Substitutions in a nanobody against a putative 3-methyladenine DNA glycosylase

A tryptophan, set between a proline and an isoleucine, was the most distinctive residue of this site on a putative 3-methyladenine DNA glycosylase from Bacteroidota. Its loop led into a helix carrying both hydrocarbon and acidic side chains. The binder was a nanobody, numbered here sequentially rather than by an antibody scheme. All structures and binding effects below were computed, not measured.

Target sequence: MLSNDFFEREAPVVAKELIGKVVRRKYGNLWLAAAIVETEAYGSDKGNHAWLGRTAERESMWSPAGTIYMYMSQGGDSFNISVTGGGHVVLIKGGRPWIDKTSSIESLDAMQKLNPGAKGPRPAHKLLAGQALFARALDLKVSAWDGKQFDAEQFFIEDAGYRPKSIIRCRRLGLPKHRAPDLMLRYVDAAHLRSATQNPLGKKAWIAGKDYQRLSWEDLP

Starting nanobody: QVQLVESGGGVVQAGGSLRLSCAASGSGYEIEVMAWYRQAPGNVRRLVAAIFVADGATNYEDSVRGRFTISRDNAENTVSLQMNSLKPEDTAIYYCNVRSWDFRLRRFVRSWGQGTQVTVSS

Predicted complex (target, then binder):
């Protein structure tokens, strides 16, 4: 599992390097699993709720790096991890199912039952495509995990040997004009854009170098 | 009902290559995942590689990563496993597996092929 040293770095660095890492969650006798497809970094900028002040609901944001920060919104629970900087976090916005010897097809079955669509099961590439969907498909709840540490027997993130060939860097979603909406602090695995909350290359008006950047794995710092 | 036909197994020298093929047929389903499993003598059946139909996402067991490639032919609903740099440890019965949505039953169903023997001699 990733050590606390991994999270003891700046939000943009952690957000980028989390792309392609695998989240494991114990669920009965199964290990639910997803590869992280989409993250957002929240640092010292006004887009971060930390700029609104420290509250009991947000207290985990100021916990040591590697602390789980979860909160409930209108769409459901969301999964964040505290990083270096006091109140700085990385938001996990999207993922894709991961199948290997540890997390079998039965784990995919369980995730689809945990997060059904209105008309039936969500297709695998849409199952974790959004922050609330990610948390729901992995049975992650505020009451269970907010303020907690990762646990090798219950809930952790690991490097399972997948490396994205390229990453799309683009603007964070859902920020109003006064909350630093133009900062390029959203990271998406370029091979799995349909598993992001919003496909960053799906808009005809978006221009490479202006609205998004493609970073190759070899060019990453 | 999904019906699976496997082919391509056999005997090969260490360092050699084989290509397994599995064709899915029938109607009333939508395939979501196609996979290869293997079972070595005295062991349980284990995942080798999987491919998600909708987006082409792949997963590999660590011991085959870089040597094996799973791929899908969209036109013929066929999954293949290209096995390169074969080792005696790759000797096993290889099984095709398909996870599909059954429109009549309104649930996911897993279907298995009959298995094909791969033997890698030193």
């Amino acid at each position: 599992m990733l050590s606390n040293d991994f999270f003891e770095r700046e939000a943009p660095v952690v957000a980028k390097e989390l792309i392609g890492k695998v989240v494991r969650r114990k669920y009965g006798n199964l290990w639910l699993a997803a590869a992280i497809v989409e993250t957002e970094a929240y640092g010292s900028d006004k887009g971060n709720h930390a700029w609104l002040g420290r509250t009991a609901e947000r207290e985990s944001m100021w916990s040591p790096a590697g602390t789980i920060y979860m909160y409930m919104s209108q769409g459901g629970d969301s999964f964040n991890i505290s990083v270096t900087g006091g109140g700085h976090v990385v938001l996990i916005k999207g993922g894709r199912p991961w199948i290997d010897k540890t997390s079998s097809i039965e784990s995919l079955d369980a995730m689809q039952k945990l997060n059904p669509g209105a008309k039936g099961p969500r297709p695998a590439h849409k199952l974790l495509a959004g922050q609330a969907l990610f948390a729901r498909a992995l049975d992650l709840k505020v009451s269970a995990w907010d303020g907690k540490q990762f646990d090798a027997e219950q809930f952790f993130i690991e490097d399972a040997g997948y490396r994205p060939k390229s990453i799309i860097r683009c603007r964070r979603l859902g920020l109003p004009k006064h909350r630093a909406p133009d900062l390029m602090l959203r990271y998406v695995d370029a091979a799995h854009l349909r598993s992001a909350t919003q496909n960053p290359l799906g808009k005809k008006a978006w221009i490479a170098g202006k609205d998004y950047q493609r970073l190759s794995w070899e060019d990453l710092p | 009902q999904v019906q699976l036909v496997e082919s391509g197994g056999g005997v090969v020298q260490a360092g050699g290559s084989l290509r397994l093929s599995c064709a899915a047929s029938g109607s009333g389903y939508e395939i979501e995942v196609m996979a290869w499993y293997r079972q070595a003598p005295g062991n349980v059946r284990r995942l080798v590689a999987a491919i998600f139909v909708a987006d082409g996402a792949t997963n590999y067991e660590d011991s085959v990563r870089g040597r094996f490639t799973i791929s899908r032919d969209n036109a013929e609903n066929t999954v293949s496993l290209q096995m390169n740099s074969l080792k005696p440890e790759d000797t096993a019965i290889y099984y095709c597996n398909v996870r599909s949505w059954d429109f009549r039953l309104r649930r996911f169903v897993r279907s298995w092929g009959q298995g094909t023997q791969v033997t890698v001699s030193s």

At the start, the binder's CDR2 lay against target residues Pro97, Trp98 and Ile99 and reached over to His125 and Arg194. CDR3 met the target's helix from Ile105 to Gln112, along with Pro121, while CDR1 touched the target's Gln112 and Ala124. Each mutant was built on, and compared with, the best design so far.

1. The takeaway for N59F/R110Y was that predicted binding deteriorated. The binder's Asn59 had touched target Trp98 and hydrogen-bonded to the backbone of target Ile99. Phenylalanine, whose side chain cannot make that bond, lay against Ile99 and Asp100 instead, and the binder's Leu47 lost contact with both. In CDR3, Tyr110 traded arginine's salt bridge with target Glu106 for a hydrogen bond to Asp109. The lost backbone bond was a plausible cost, though neither substitution was tested alone.

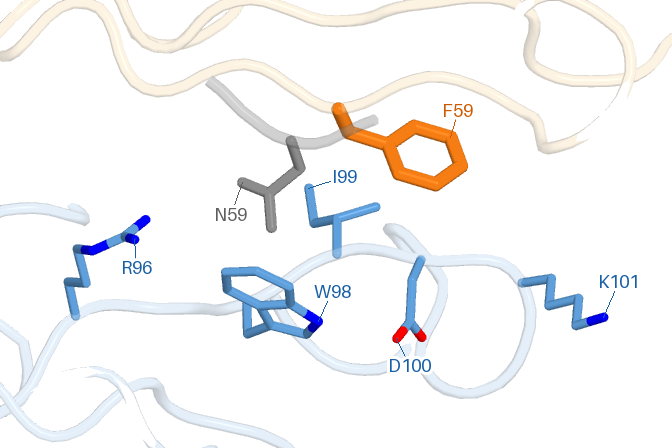
N59F beside target Trp98, Ile99 and Asp100, with the old side chain in gray, the new one in orange and target residues in blue. Here and below, any dashes link polar atoms that lie close in one sampled model; the description keeps to bonds found in a majority of the models.

2. Edited by A54S/W101F, the binder was expected to hold the target less strongly. In CDR2, Ser54 kept alanine's contact with target His125 and its backbone hydrogen bond to Arg194. In CDR3, Phe101 rested on target Pro121 as tryptophan had. Only the contact between the binder's Asp55 and His125 disappeared, so the contacts offered little explanation.

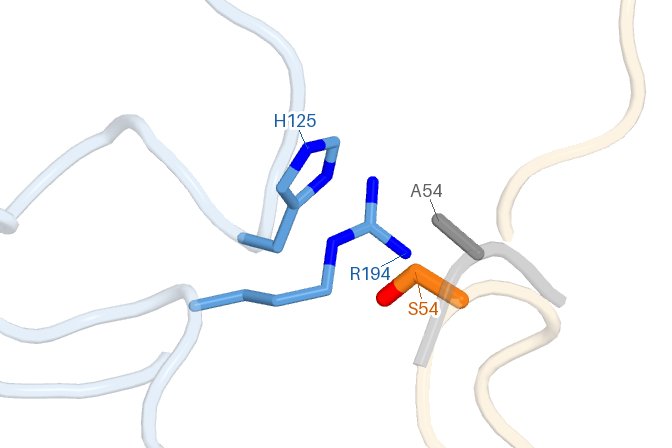
A54S with target His125 and Arg194.

3. Bearing V33L/R110Q, the binder was predicted to bind more strongly. Leu33 in CDR1, like valine before it, only grazed the target near Ile105. Gln110 stayed against target Ile105 but gave up the salt bridge to Glu106, and the binder's Phe52 lost touch with target Pro97. The contacts did not account for the gain, although it suggested that the salt bridge was dispensable. Both substitutions were carried forward.

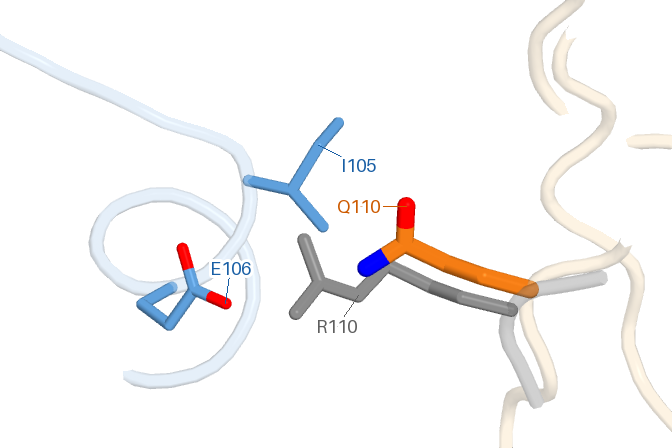
R110Q with target Ile105 and Glu106.

4. The computed effect of F52Y/N59L on affinity was strongly detrimental. The binder's Phe52 had sat against target Ile99, Leu108 and Ala124, while Asn59 bonded to the backbone of target Ile99. The mutant could not be placed reliably on the target, leaving no new contacts to read. Tyrosine may have pushed a hydroxyl into a nonpolar patch, and leucine had no polar group to replace asparagine's amide.

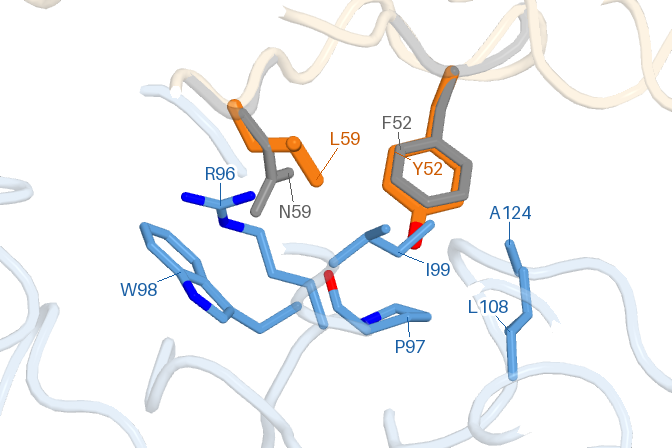
F52Y/N59L laid onto the earlier design's pose, with target Pro97, Trp98, Ile99, Leu108 and Ala124.

5. For E32Q/R99Y, the upshot was improved binding in the model. The binder's Tyr99 kept arginine's contacts with target Ile105 and Leu108, replaced the salt bridge to Asp109 with a hydrogen bond, and dropped the bond to Gln112. A ring with a polar tip plausibly suited this partly greasy, partly acidic helix. The binder's Gln32 still bonded to target Gln112, but its backbone partner shifted from Ala124 to Arg122. Nearby, the binder's Leu33 and framework Tyr37 settled against Ile105, and Phe52 regained target Pro97 while leaving Leu108. The pair was kept, with the credit shared.

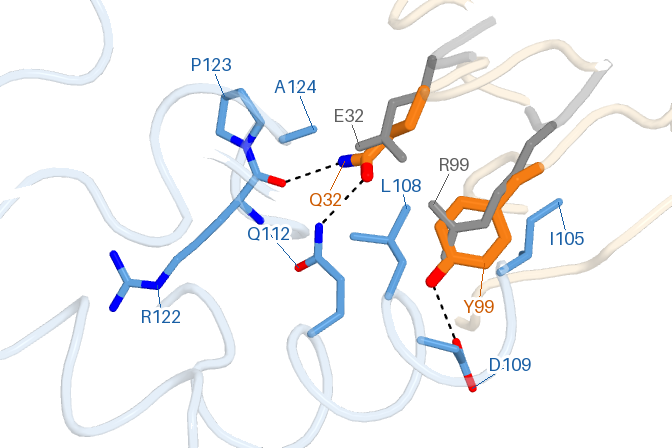
R99Y/E32Q with target Ile105, Leu108, Asp109, Gln112, Arg122 and Ala124.

6. With D55G/A57N in CDR2, the binder was predicted to bind far less strongly. Asp55 had leaned on target His125, whereas glycine merely brushed Arg194. Asn57 made firmer contact with target His192 than alanine had, but the binder's Ala54 lost its backbone bond to Arg194, and Gln32 lost its bonds to target Gln112 and Arg122. Glycine may have loosened the loop and shifted the fit more widely.

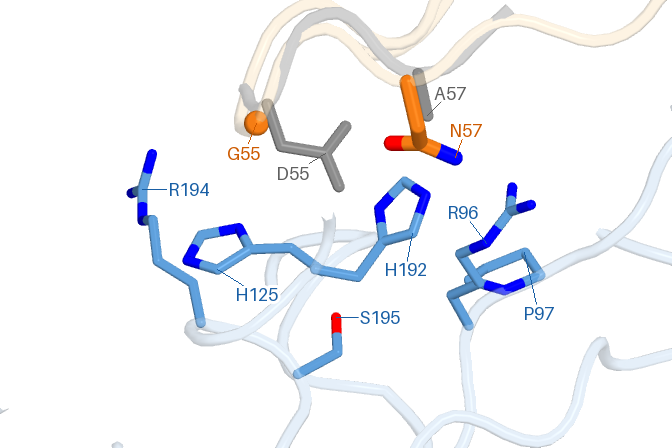
A57N/D55G with target Arg96, His125, His192 and Arg194.

7. Carrying F52Y/D55L, the binder had much weaker predicted binding. Its Phe52 had covered target Pro97, Ile99 and Ala124, and Asp55 had touched His125, but no dependable arrangement emerged for the mutant. Tyr52 had now fared badly with different partners, raising suspicion of its hydroxyl. Leu55 also removed an acid from a neighborhood of target histidines and arginines, which could have contributed.

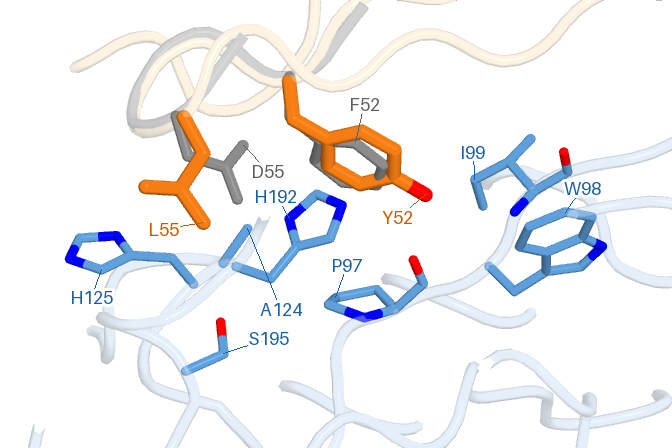
F52Y/D55L with target Pro97, Ile99, Ala124, His125 and His192.

8. The expected effect of Q32K/F52V on affinity was severely detrimental. The binder's Gln32 had hydrogen-bonded to target Gln112 and the backbone of Arg122. Lysine brought a positive charge near that arginine and could only donate hydrogen bonds, while valine was probably too short to span the patch under Phe52. These remained inferences, since the model found no convincing way to dock the mutant.

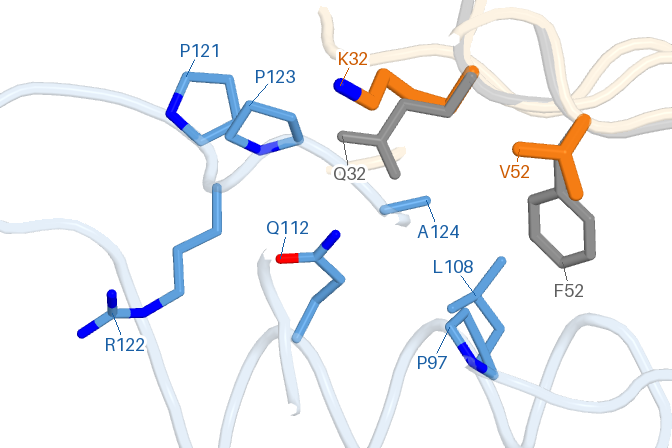
Q32K/F52V laid onto the earlier design's pose, with target Pro97, Gln112, Arg122 and Ala124.

9. The takeaway for F52Y/Y99A was a sharp fall in predicted binding. Alanine at binder position 99 could neither cover target Ile105 and Leu108 as tyrosine had nor bond to Asp109. The ring facing target Pro97 and Ile99 also carried the suspect hydroxyl again. The mutant's placement was uncertain, and either substitution might have been enough to unsettle it.

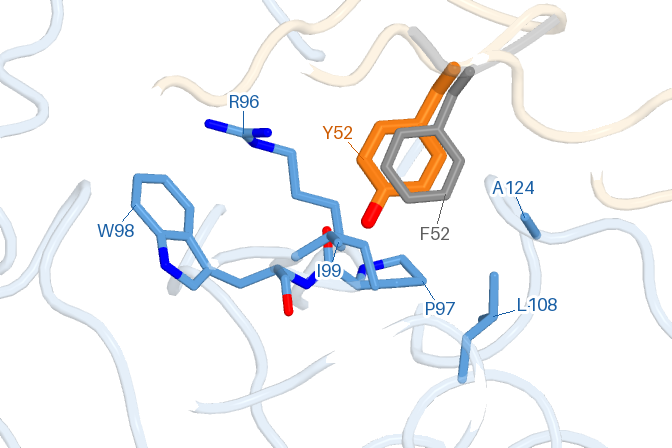
F52Y with target Pro97, Trp98, Ile99, Leu108 and Ala124.

10. Once edited by L33I/Y99H, the binder was expected to bind far less strongly, with no trustworthy bound geometry. Both original side chains had rested on target Ile105. Isoleucine branches closer to the backbone than leucine and may have fitted differently there. Histidine, shorter and more polar than tyrosine, may have been unable to cover target Leu108 while reaching Asp109.

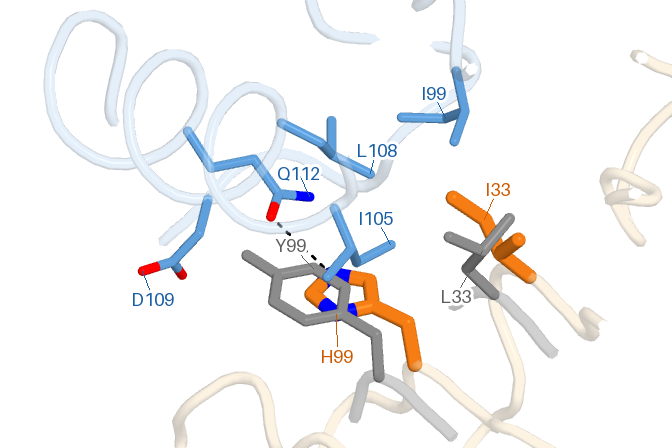
Y99H/L33I with target Ile99, Ile105, Leu108, Asp109 and Gln112.

11. Bearing A50I/W101L, the binder gained predicted affinity. Ala50 in CDR2 had scarcely reached target Ile99, and isoleucine now nestled against it, while the binder's Leu47 lost that contact. Leu101 still lay on target Pro121, so an aromatic ring seemed unnecessary there. The binder's Gln32 exchanged its bonds to target Gln112 and Arg122 for one to the backbone of Ala124. Better hydrophobic filling beside Ile99 was a reasonable explanation, but the substitutions were never separated. Both were carried forward.

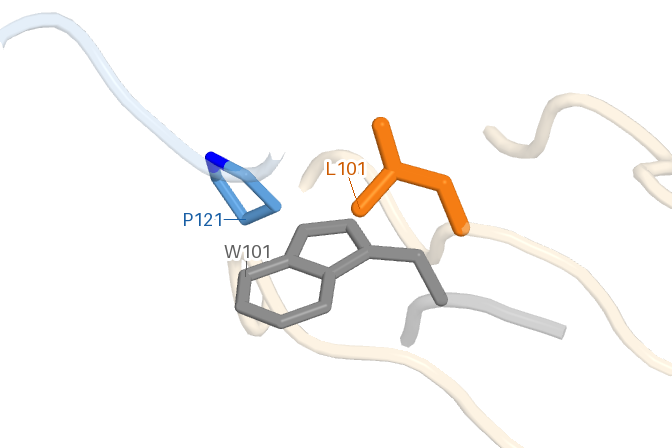
W101L with target Pro121.

12. The modelled effect of A54M/Q110D on affinity was strongly detrimental, and the complex could not be predicted with confidence. The binder's Ala54 had sat against target His125 with its backbone bonded to Arg194, possibly leaving little room for methionine. Its Gln110 touched target Ile105 and by now hydrogen-bonded to Glu106, so aspartate would have put one negative charge near another.

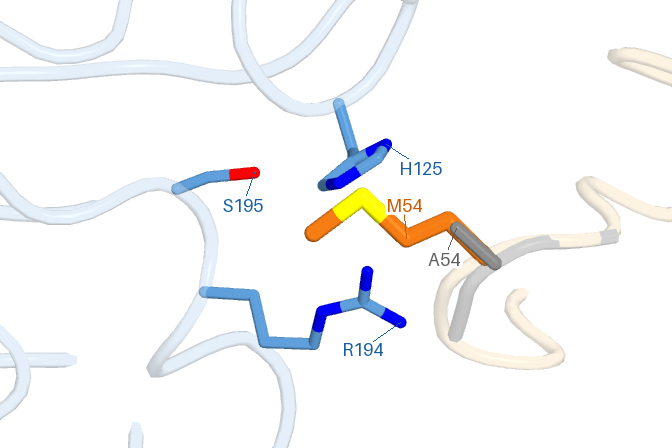
A54M laid onto the earlier design's pose, with target His125, Arg194 and Ser195.

13. For F52T/D55E, the result was that computed binding deteriorated. The binder's Asp55 had been hydrogen-bonding to target His192. The longer Glu55 kept that bond and also reached Arg194, bonding to its backbone. Thr52, however, made no lasting contact where phenylalanine had covered target Pro97 and Ile99. The lost nonpolar contact probably outweighed the added polar one.

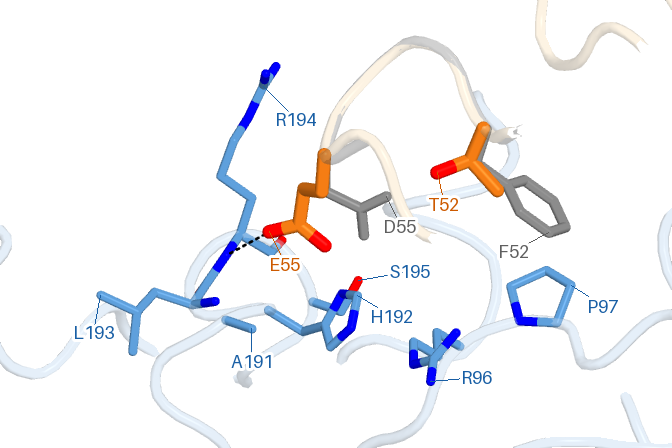
D55E/F52T with target Arg96, Pro97, His192 and Arg194.

14. With F52L/A54S, the binder was predicted to bind much less strongly. Leu52, though hydrophobic, failed to stay on target Pro97 and Ile99, suggesting that the ring's shape and reach mattered. The binder's Ser54 touched target His125 but this time lacked the backbone bond to Arg194. A new contact between the binder's Ile50 and target Ile105 apparently did not compensate.

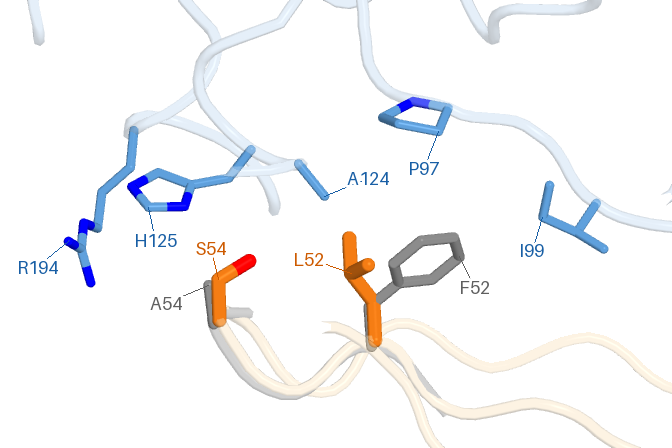
A54S/F52L with target Pro97, Ile99, His125 and Arg194.

15. Carrying L33W/A57T, the binder showed far weaker binding in the model and no well-defined position on the target. Its Leu33 had fitted against target Ile105, where tryptophan may have been too bulky. Its Ala57 had only skimmed target Arg96 and His192, so the part played by threonine was unclear.

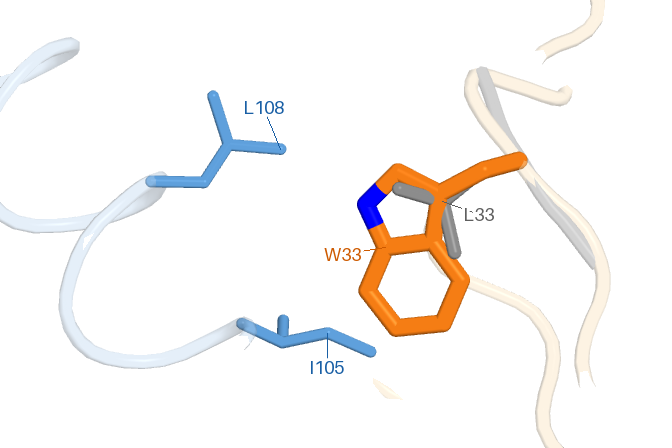
L33W laid onto the earlier design's pose, with target Ile105 and Leu108.

The best design overall was mutant 11, which combined E32Q/V33L/A50I/R99Y/W101L/R110Q. Its predicted binding was far better than that of the start, and its interface was modelled with confidence.

Final nanobody: QVQLVESGGGVVQAGGSLRLSCAASGSGYEIQLMAWYRQAPGNVRRLVAIIFVADGATNYEDSVRGRFTISRDNAENTVSLQMNSLKPEDTAIYYCNVYSLDFRLRRFVQSWGQGTQVTVSS

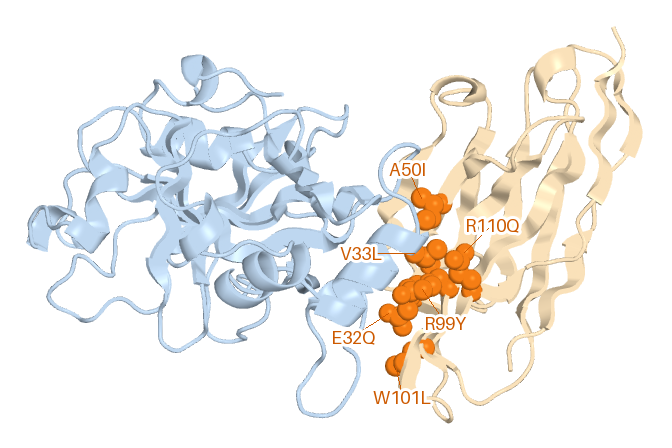
The whole final complex, with the target in pale blue, the binder in pale orange and side chains that differ from the start as orange spheres.

Every substitution came paired with another, so preferences at single positions remained inferences. The predictions favored nonpolar cover for the target's Pro97 and Ile99, supplied by the binder's Phe52 and Ile50. On the target's helix, they favored the binder's Leu33 and Tyr37 against Ile105, Tyr99 spanning Ile105 and Leu108 while bonding to Asp109, and a neutral Gln110 beside Glu106. The binder's Leu101 and Phe108 covered target Pro121.

Around that core, the favored binder residues were amides at 32 and 59, bonding to the target backbone at Ala124 and Ile99, a small Ala54 whose backbone reached target Arg194, and an acid at 55 for target His192.

The predictions argued most consistently against replacing the binder's Phe52, since every mutant with tyrosine, valine, threonine or leucine there fell behind. More tentatively, they favored avoiding a smaller residue at binder position 99, isoleucine or tryptophan at 33, serine or methionine at 54, glycine or leucine at 55, hydrophobic residues at 59, lysine at 32 and aspartate at 110.